# Side-chain swaps in a minibinder against a bacterial head-tail adaptor protein

The target is a head-tail adaptor protein from bacteria. Its binding site combines an N-terminal helical stretch with neighboring strands, and mixes hydrophobic side chains with arginines.

Target sequence: MAILANRRNALMKIGKLRHRVTVQESTRVNDSMGGGREEWSDLFSAWTNVKPIKGERRYEAMQVKGGITHEIEMRYRPGITVHHRIVYDGRIFEIVNVYPDEIKTMLTIECSEVV

Starting binder, 94 residues: SLDKLLDEFADALKKANPEKAELIDKKMESLKEAVEAFREGGDEAYEDVVDVGYFLMDIAADAGNKPLEEKAEKAMDKLAAFLKEKLEILEENQ

In silico complex, binder last:
């Protein structure tokens, strides 16, 4: 019962994963003068559902979570952390939280879009 | 039908990516086997359908060909609808 219901819920979400995003990692690049800057490089691409947070939930997200603007859903995989960022259609999303579901079928990623 | 749509998608993928024709044929065969296994009640096969479906969508997206990407979306819509309908039938029979 619970296993079948969980599979149905994941399957309903899988049909909606139509936004191809790139997950990036940062590296520190130093110059010969001892200065440094962050550079971002592609780690992998994934199919996701990029969803803006709207209505009263948007107000609550801004008040409590320091500017969460979007939820990004994808199929589960290990290795995505708050130190990565997501790029979609030239838009940059900083990762705030990563929530796997209990059976590790889906990830929900709370993001703040850099404007 | 799903099978016809998948055949048309495979042909379009190979036309746009002739160097990947053997890979596309192997993946489409795997997809059709997973679809048939799911039809016969092997509900764990849904992950195989999804995995291969998204693999083929990656090929379409990497080609940068908008008509091909539209075919890929239609195929994935049909696959998702097929999986959803079968799962709903299984739940009704419980």
């Amino acid at each position: 019962m619970a296993i079948l219901a969980n599979r149905r819920n994941a399957l309903m979400k899988i049909g909606k994963l139509r936004h191809r995003v790139t997950v990036q990692e940062s590296t520190r690049v130093n110059d010969s003068m001892g200065g440094g800057r962050e550079e971002w490089s592609d780690l992998f691409s994934a199919w996701t559902n990029v969803k803006p947070i709207k209505g009263e939930r948007r107000y609550e997200a801004m008040q409590v979570k320091g500017g969460i603007t979007h939820e990004i859903e994808m199929r589960y995989r290990p290795g995505i952390t708050v130190h990565h960022r997501i790029v979609y259609d030239g838009r940059i999303f900083e990762i705030v939280n990563v929530y796997p579901d209990e059976i590790k079928t889906m990830l929900t990623i709370e993001c703040s879009e850099v404007v | 039908s799903l099978d016809k749509l998948l055949d048309e998608f495979a042909d379009a993928l190979k036309k746009a990516n002739p160097e990947k024709a053997e890979l596309i044929d192997k993946k489409m065969e795997s997809l059709k086997e997973a679809v048939e296994a799911f039809r016969e009640g092997g509900d764990e096969a849904y992950e195989d359908v999804v995995d291969v479906g998204y693999f083929l969508m990656d090929i379409a997206a990497d080609a940068g060909n908008k008509p091909l990407e539209e075919k890929a979306e239609k195929a994935m819509d049909k696959l998702a609808a097929f999986l959803k309908e079968k799962l709903e039938i299984l739940e009704e029979n419980q």

The binder meets this site mainly through helices 3 and 4. All structures, and all judgments of whether a swap strengthens or weakens binding, are computed rather than measured. Each design is built on and compared with the template, meaning the best design so far, which is initially the starting binder.

## D77F

After D77F, the binder is predicted to hold the target far more loosely than the template does. Asp77, on helix 4, forms a salt bridge with target Arg18, and the variant has no reliable bound structure. Phenylalanine cannot pair charges with arginine, which probably explains the loss. The swap is dropped.

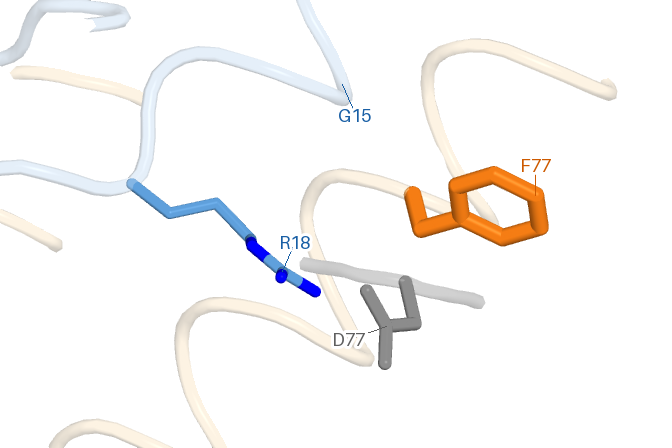
D77F beside target Gly15 and Arg18, with the old side chain gray, the new one orange and target residues blue. In every panel, a dashed line is a polar contact in that particular model; the text counts only contacts that most of the models share.

## D58Y and E73Y

According to the structural model, D58Y with E73Y greatly decreases binding. Asp58, on helix 3, pairs with target Arg20 and hydrogen-bonds to target Trp47, while Glu73, on helix 4, only grazes target Arg18. The variant cannot be placed with confidence. Losing the Asp58 carboxylate is a plausible cause, though not an isolated one, and neither swap is kept.

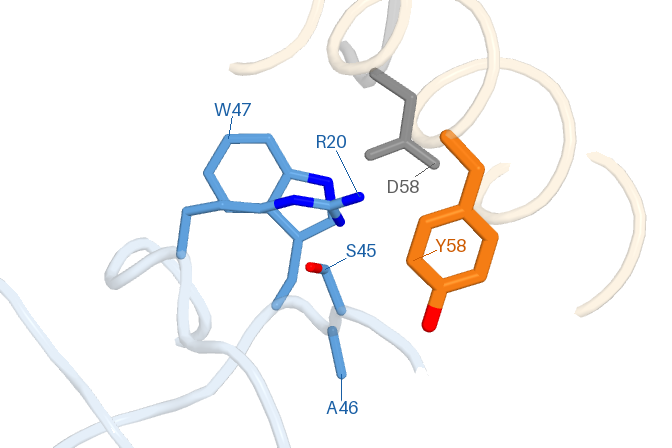
D58Y near target Arg20 and Trp47.

## M76W

Our model estimates that M76W sharply diminishes binding. Met76, on helix 4, lies against target Arg18. No dependable complex emerges with tryptophan, which suggests that a rigid, bulky ring fits poorly where flexible methionine sits. The template is unchanged.

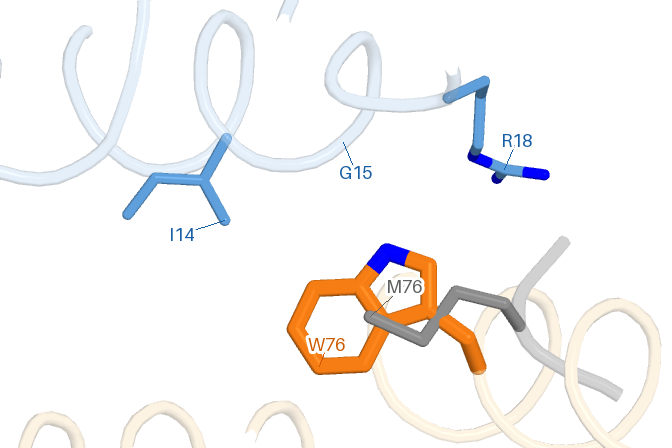
M76W with target Ile14, Gly15 and Arg18.

## E44F and E88Y

If the binder takes on E44F and E88Y, its engagement with the target is expected to be severely impaired. Glu44, on helix 3, has no lasting target contact, whereas Glu88, on helix 4, forms a salt bridge with target Arg8. The variant's placement is uncertain, but removing acids may reduce attraction to this arginine-rich site. Both swaps are discarded.

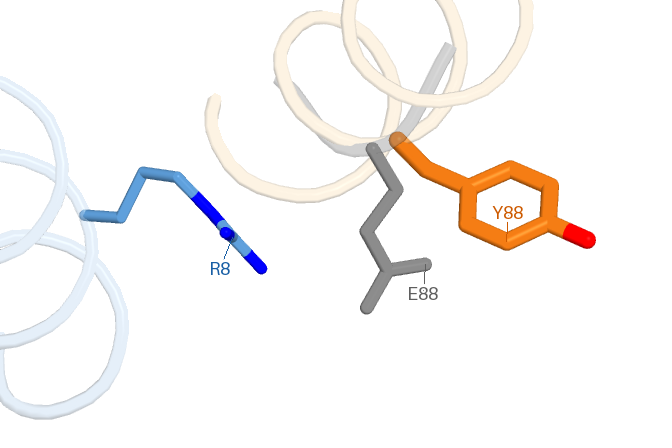
E88Y beside target Arg8.

## M57S and L87Q

After M57S and L87Q, the binder's predicted grip is much looser than the template's. Met57, on helix 3, rests on target Trp47, and Leu87, on helix 4, covers target Arg8 and Leu11. The model finds no convincing arrangement for the variant. Both swaps trade hydrophobic surface for polar groups, so either could be responsible, and the template stands.

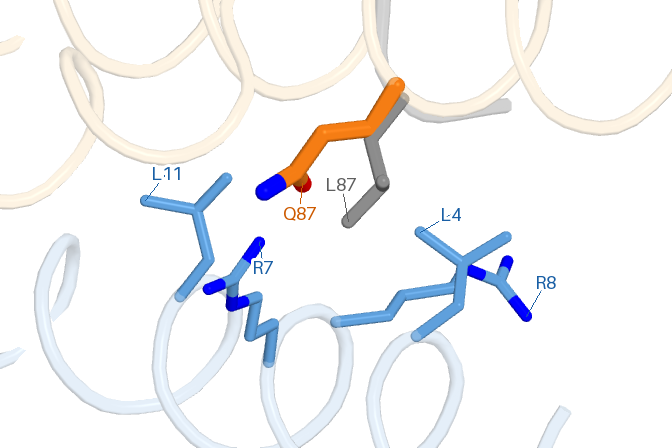
L87Q, with the variant laid onto the earlier design's pose, near target Leu4, Arg7, Arg8 and Leu11.

## E47Y and A80E

The structural model indicates that E47Y with A80E decreases binding. On helix 3, position 47 trades a faint contact with target Arg75 for faint ones with Arg7 and Thr105. On helix 4, Glu80 presses on target Gly15, which Ala80 only brushes, and pairs with target Arg18. However, binder Tyr46 leaves target Arg7, and binder Gln94 leaves target Met1. These losses may outweigh the new salt bridge, and the pair is dropped.

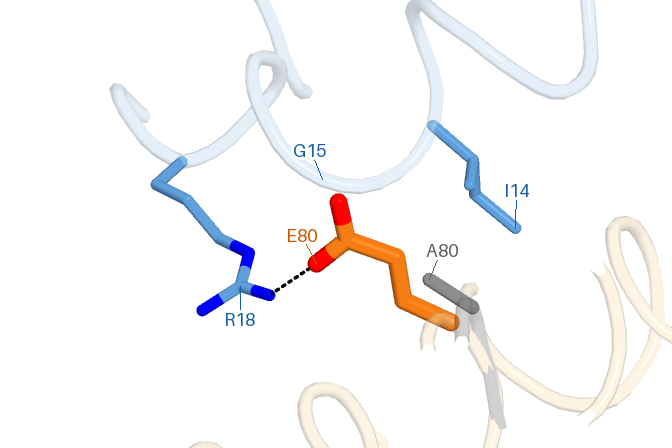
A80E with target Ile14, Gly15 and Arg18.

## Y54E

By our model's estimate, Y54E greatly diminishes binding. Tyr54, on helix 3, nestles among target Ile14, Leu17, Trp47 and Arg75 and hydrogen-bonds to the backbone of the first two. Glutamate yields no trustworthy complex. Despite the nearby arginines, this patch appears to need a large nonpolar surface, so the template keeps tyrosine.

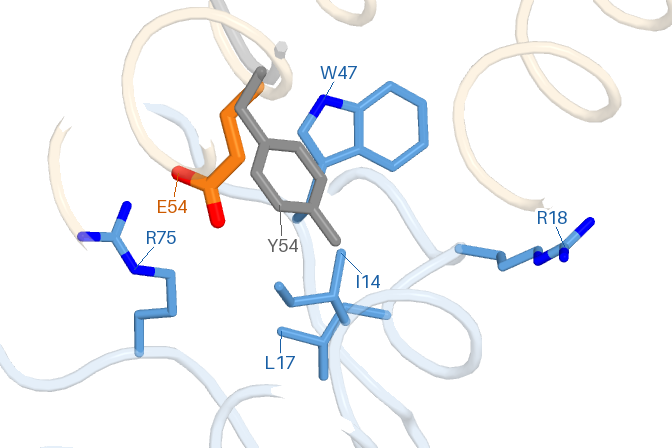
Y54E among target Ile14, Leu17, Trp47 and Arg75.

## A80V

With A80V, engagement with the target is expected to be enhanced. Where Ala80 on helix 4 scarcely reaches target Gly15, valine sits against both Gly15 and Leu11. Its added methyl groups probably fill a small gap without introducing charge. This design becomes the template.

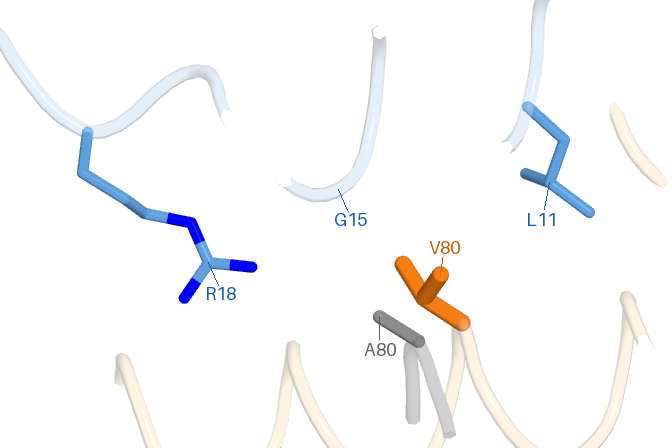
A80V near target Leu11, Gly15 and Arg18.

## E44D and E73R

After E44D and E73R, the modelled binder holds on more loosely than the template. Position 44 skims target Arg7 with either acid. Arg73 gains a hydrogen bond to the backbone of target Leu17 but puts its positive charge against target Arg18. Binder Tyr54 and Asp58 lose hydrogen bonds to target Leu17 and Trp47, respectively, and binder Met76 leaves Arg18. Charge repulsion may be unsettling the region, and neither swap is retained.

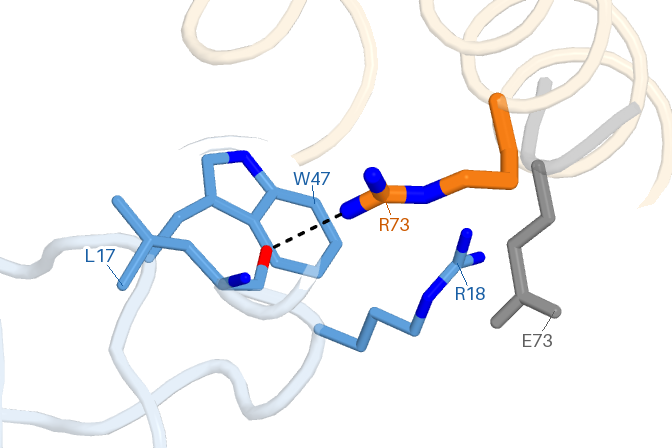
E73R beside target Leu17, Arg18 and Trp47.

## D43E and Y46M

According to the structural model, D43E with Y46M increases binding. On helix 3, Glu43 lies against target Leu4, giving up the salt bridge that Asp43 makes with target Arg7. Met46 keeps tyrosine's contact with Arg7 and also reaches target Leu11. Better nonpolar packing along the target helix may explain the gain, though neither swap can be credited alone. Both enter the template.

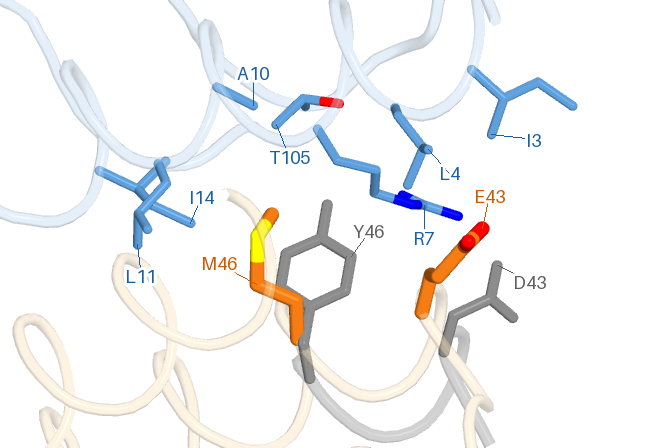
Y46M and D43E near target Leu4, Arg7 and Leu11.

## P67E and M76F

Our model estimates that P67E with M76F diminishes binding. Position 67, on helix 4, makes no stable target contact before or after. Phe76 abandons methionine's contact with target Arg18 and only grazes target Ile14, while binder Tyr54 loses its hold on target Leu17. As with tryptophan, a ring seems ill suited to position 76, although the proline swap could contribute. The pair is dropped.

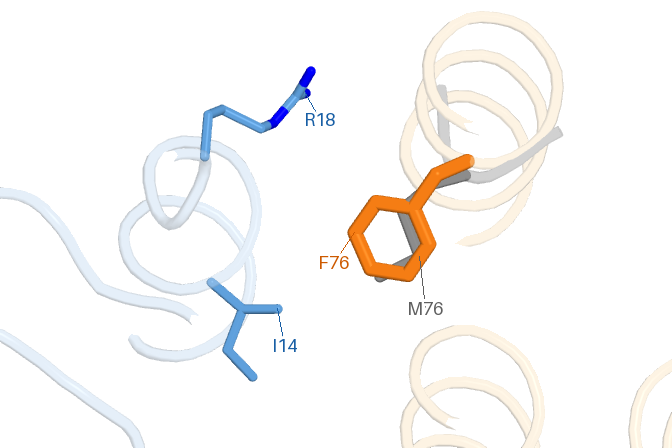
M76F with target Ile14 and Arg18.

## E47D and E69R

If the binder takes on E47D and E69R, its engagement is predicted to improve. In the template, Glu47 pairs with target Arg7 and hydrogen-bonds to target Thr105; the shorter Asp47 bridges target Arg7 and Arg75. On helix 4, Arg69 replaces an unengaged glutamate, hydrogen-bonding to the backbone of target Arg18 and lying against target Trp47.

Nearby, binder Tyr54 and Glu73 gain contacts with Arg18, and binder Asp58 settles against Trp47, although Tyr54 no longer packs against target Ile14, nor binder Ala61 against target Arg20. Either swap could drive the gain, and both are carried forward.

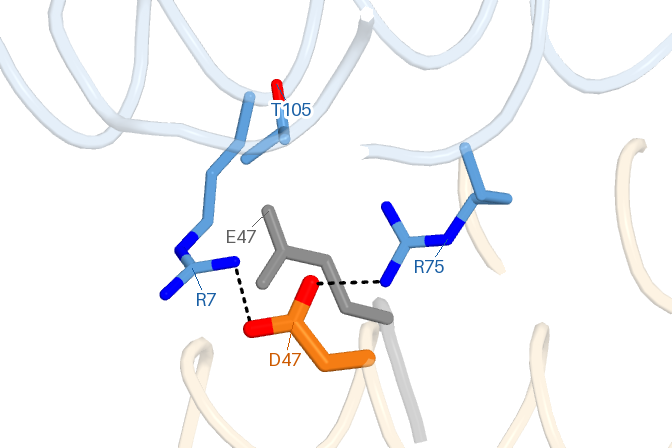
E47D near target Arg7, Arg75 and Thr105.

## Y54W and M76F

After Y54W and M76F, the computed hold on the target is far weaker than the template's. Trp54 contacts target Ile14, Leu17, Trp47 and Arg75 but makes none of tyrosine's hydrogen bonds. Position 76 shifts from target Arg18 to Ile14, and binder Val50 and Glu73 lose contact with Arg75 and Arg18, respectively. Two enlarged side chains may crowd each other around Ile14. Neither is kept.

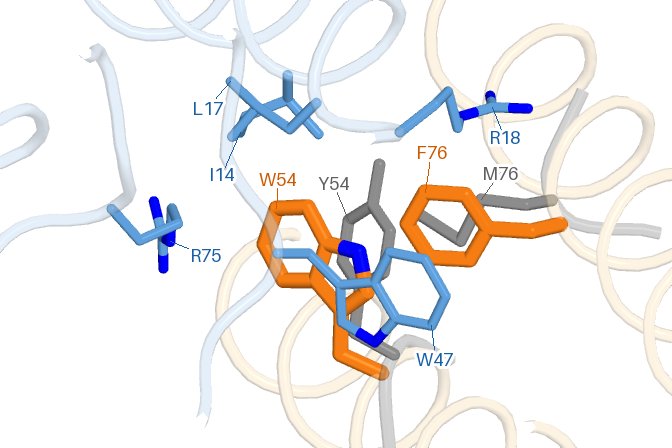
Y54W and M76F among target Ile14, Leu17, Arg18, Trp47 and Arg75.

## D62E and M76F

In the structural model, D62E with M76F decreases binding. Glu62, on helix 3, preserves aspartate's salt bridge with target Arg20. Phe76 again favors target Ile14 over Arg18, which also loses its contacts with binder Tyr54 and Glu73. Poorer coverage of Arg18 is the likelier explanation, and the template stands.

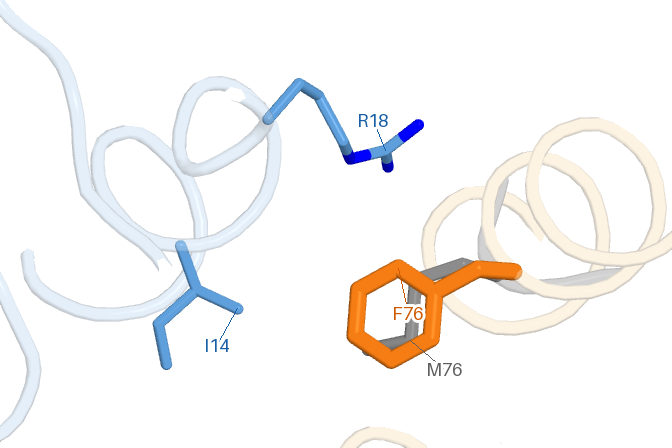
M76F beside target Ile14 and Arg18.

## Y54W and D62E

Our model estimates that Y54W with D62E weakens binding. Trp54 touches target Ile14 and Trp47 and keeps the hydrogen bond to the backbone of target Leu17, but loses those to Ile14 and Arg18. Here Glu62 loses the salt bridge with target Arg20, and binder Glu73 and Met76 disengage from target Arg18. The larger ring may displace its neighbors, though its effect is not isolated. Both swaps are discarded.

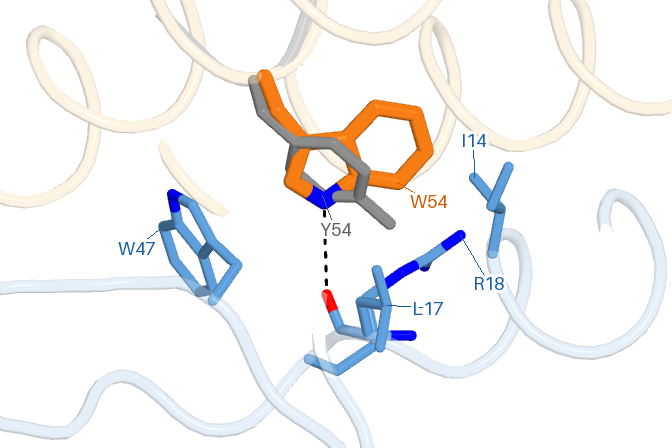
Y54W with target Ile14, Leu17, Arg18 and Trp47.

## Y54F and E73D

With Y54F and E73D, the binder's engagement is expected to be enhanced. Phe54 gives up tyrosine's hydrogen bonds but extends its packing from target Leu17 and Trp47 to Ile14 and Arg75. Asp73 forms a salt bridge with target Arg18, which Glu73 merely rests against. Those hydrogen bonds thus seem dispensable in this combination, whichever swap supplies the gain. This design becomes the template.

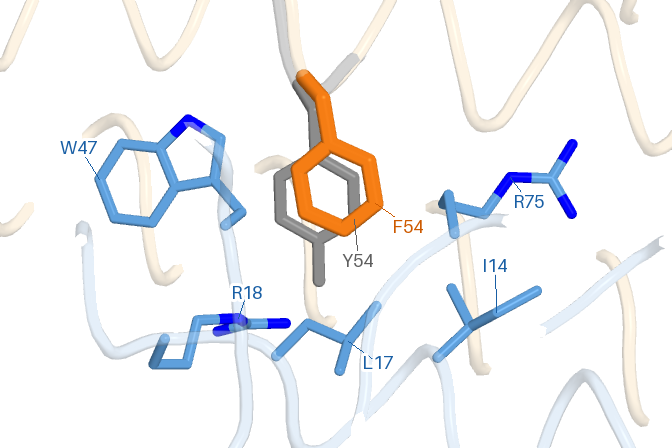
Y54F among target Ile14, Leu17, Trp47 and Arg75.

## R69W and M76Y

After R69W and M76Y, the binder is predicted to hold on much more loosely than the template. The swaps remove Arg69, which engages target Trp47 and the backbone of target Arg18, and Met76, which lies against Arg18. No reliable complex remains to show the cause, although the result agrees with the other designs bearing a ring at position 76. The pair is dropped.

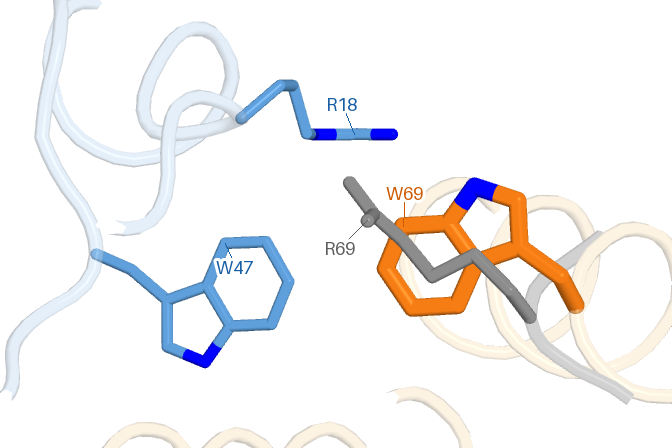
R69W beside target Arg18 and Trp47.

## D51E and F54M

According to the structural model, D51E with F54M decreases binding. Asp51, on helix 3, pairs with target Arg75, whereas the longer Glu51 finds no steady partner. Met54 retains contact with target Leu17, Trp47 and Arg75 but loses Ile14. Either the missing salt bridge or the reduced packing could account for the decline, and neither swap is kept.

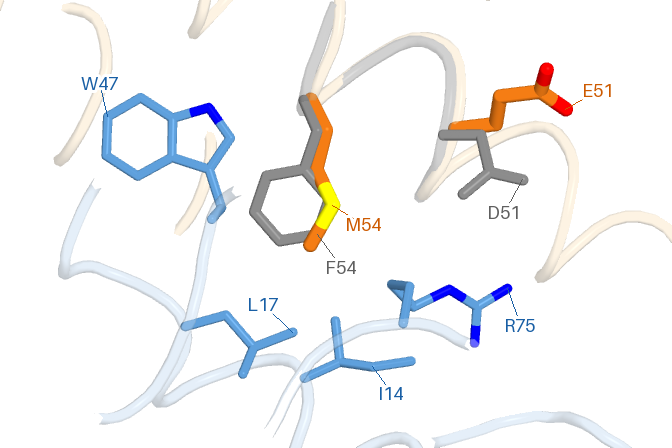
F54M and D51E near target Ile14, Leu17, Trp47 and Arg75.

## The final design and what the target favors

The best design is the template formed by Y54F and E73D, which also carries D43E, Y46M, E47D, E69R and A80V. It is predicted to bind far better than the starting binder, and its interface is modelled with confidence.

Final sequence: SLDKLLDEFADALKKANPEKAELIDKKMESLKEAVEAFREGGEEAMDDVVDVGFFLMDIAADAGNKPLREKADKAMDKLVAFLKEKLEILEENQ

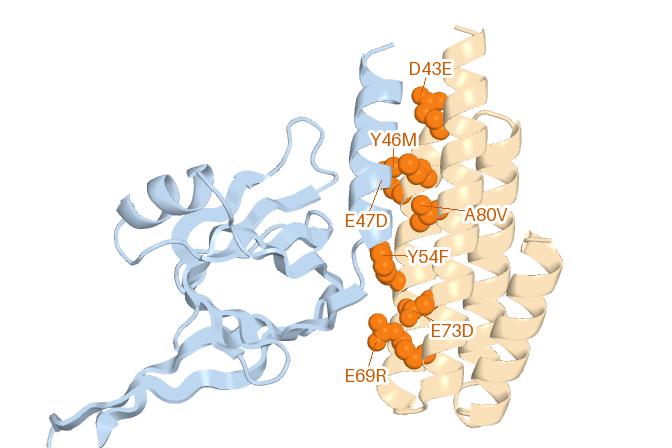
The whole final complex, with the target pale blue, the binder pale orange and side chains that differ from the start as orange spheres.

The predictions favor a hydrophobic center bordered by acids. At the center, binder Phe54 meets target Ile14, Leu17, Trp47 and Arg75, supported by binder Val50, Met57 and Ala61. Modest nonpolar side chains at binder positions 46, 80 and 83 cover target Leu11, and Val80 is the only gain traced to a single swap.

Around this center, aspartates pair with the target's arginines: binder position 47 with Arg7 and Arg75, 51 with Arg75, 58 and 62 with Arg20, and 73 and 77 with Arg18. Length seems to matter as well as charge, since designs with glutamate at 47, 51, 62 or 73 fare worse than their aspartate counterparts, though always with another swap involved. Target Arg18 also appears to suit flexible methionine at binder position 76 and a backbone hydrogen bond from binder Arg69.

The predictions disfavor aromatic rings at binder position 76 or in place of salt-bridging acids, and a negative charge at 54. On the weaker evidence of paired swaps, they also disfavor tryptophan or methionine at 54, a positive charge at 73, and polar replacements at 57 and 87.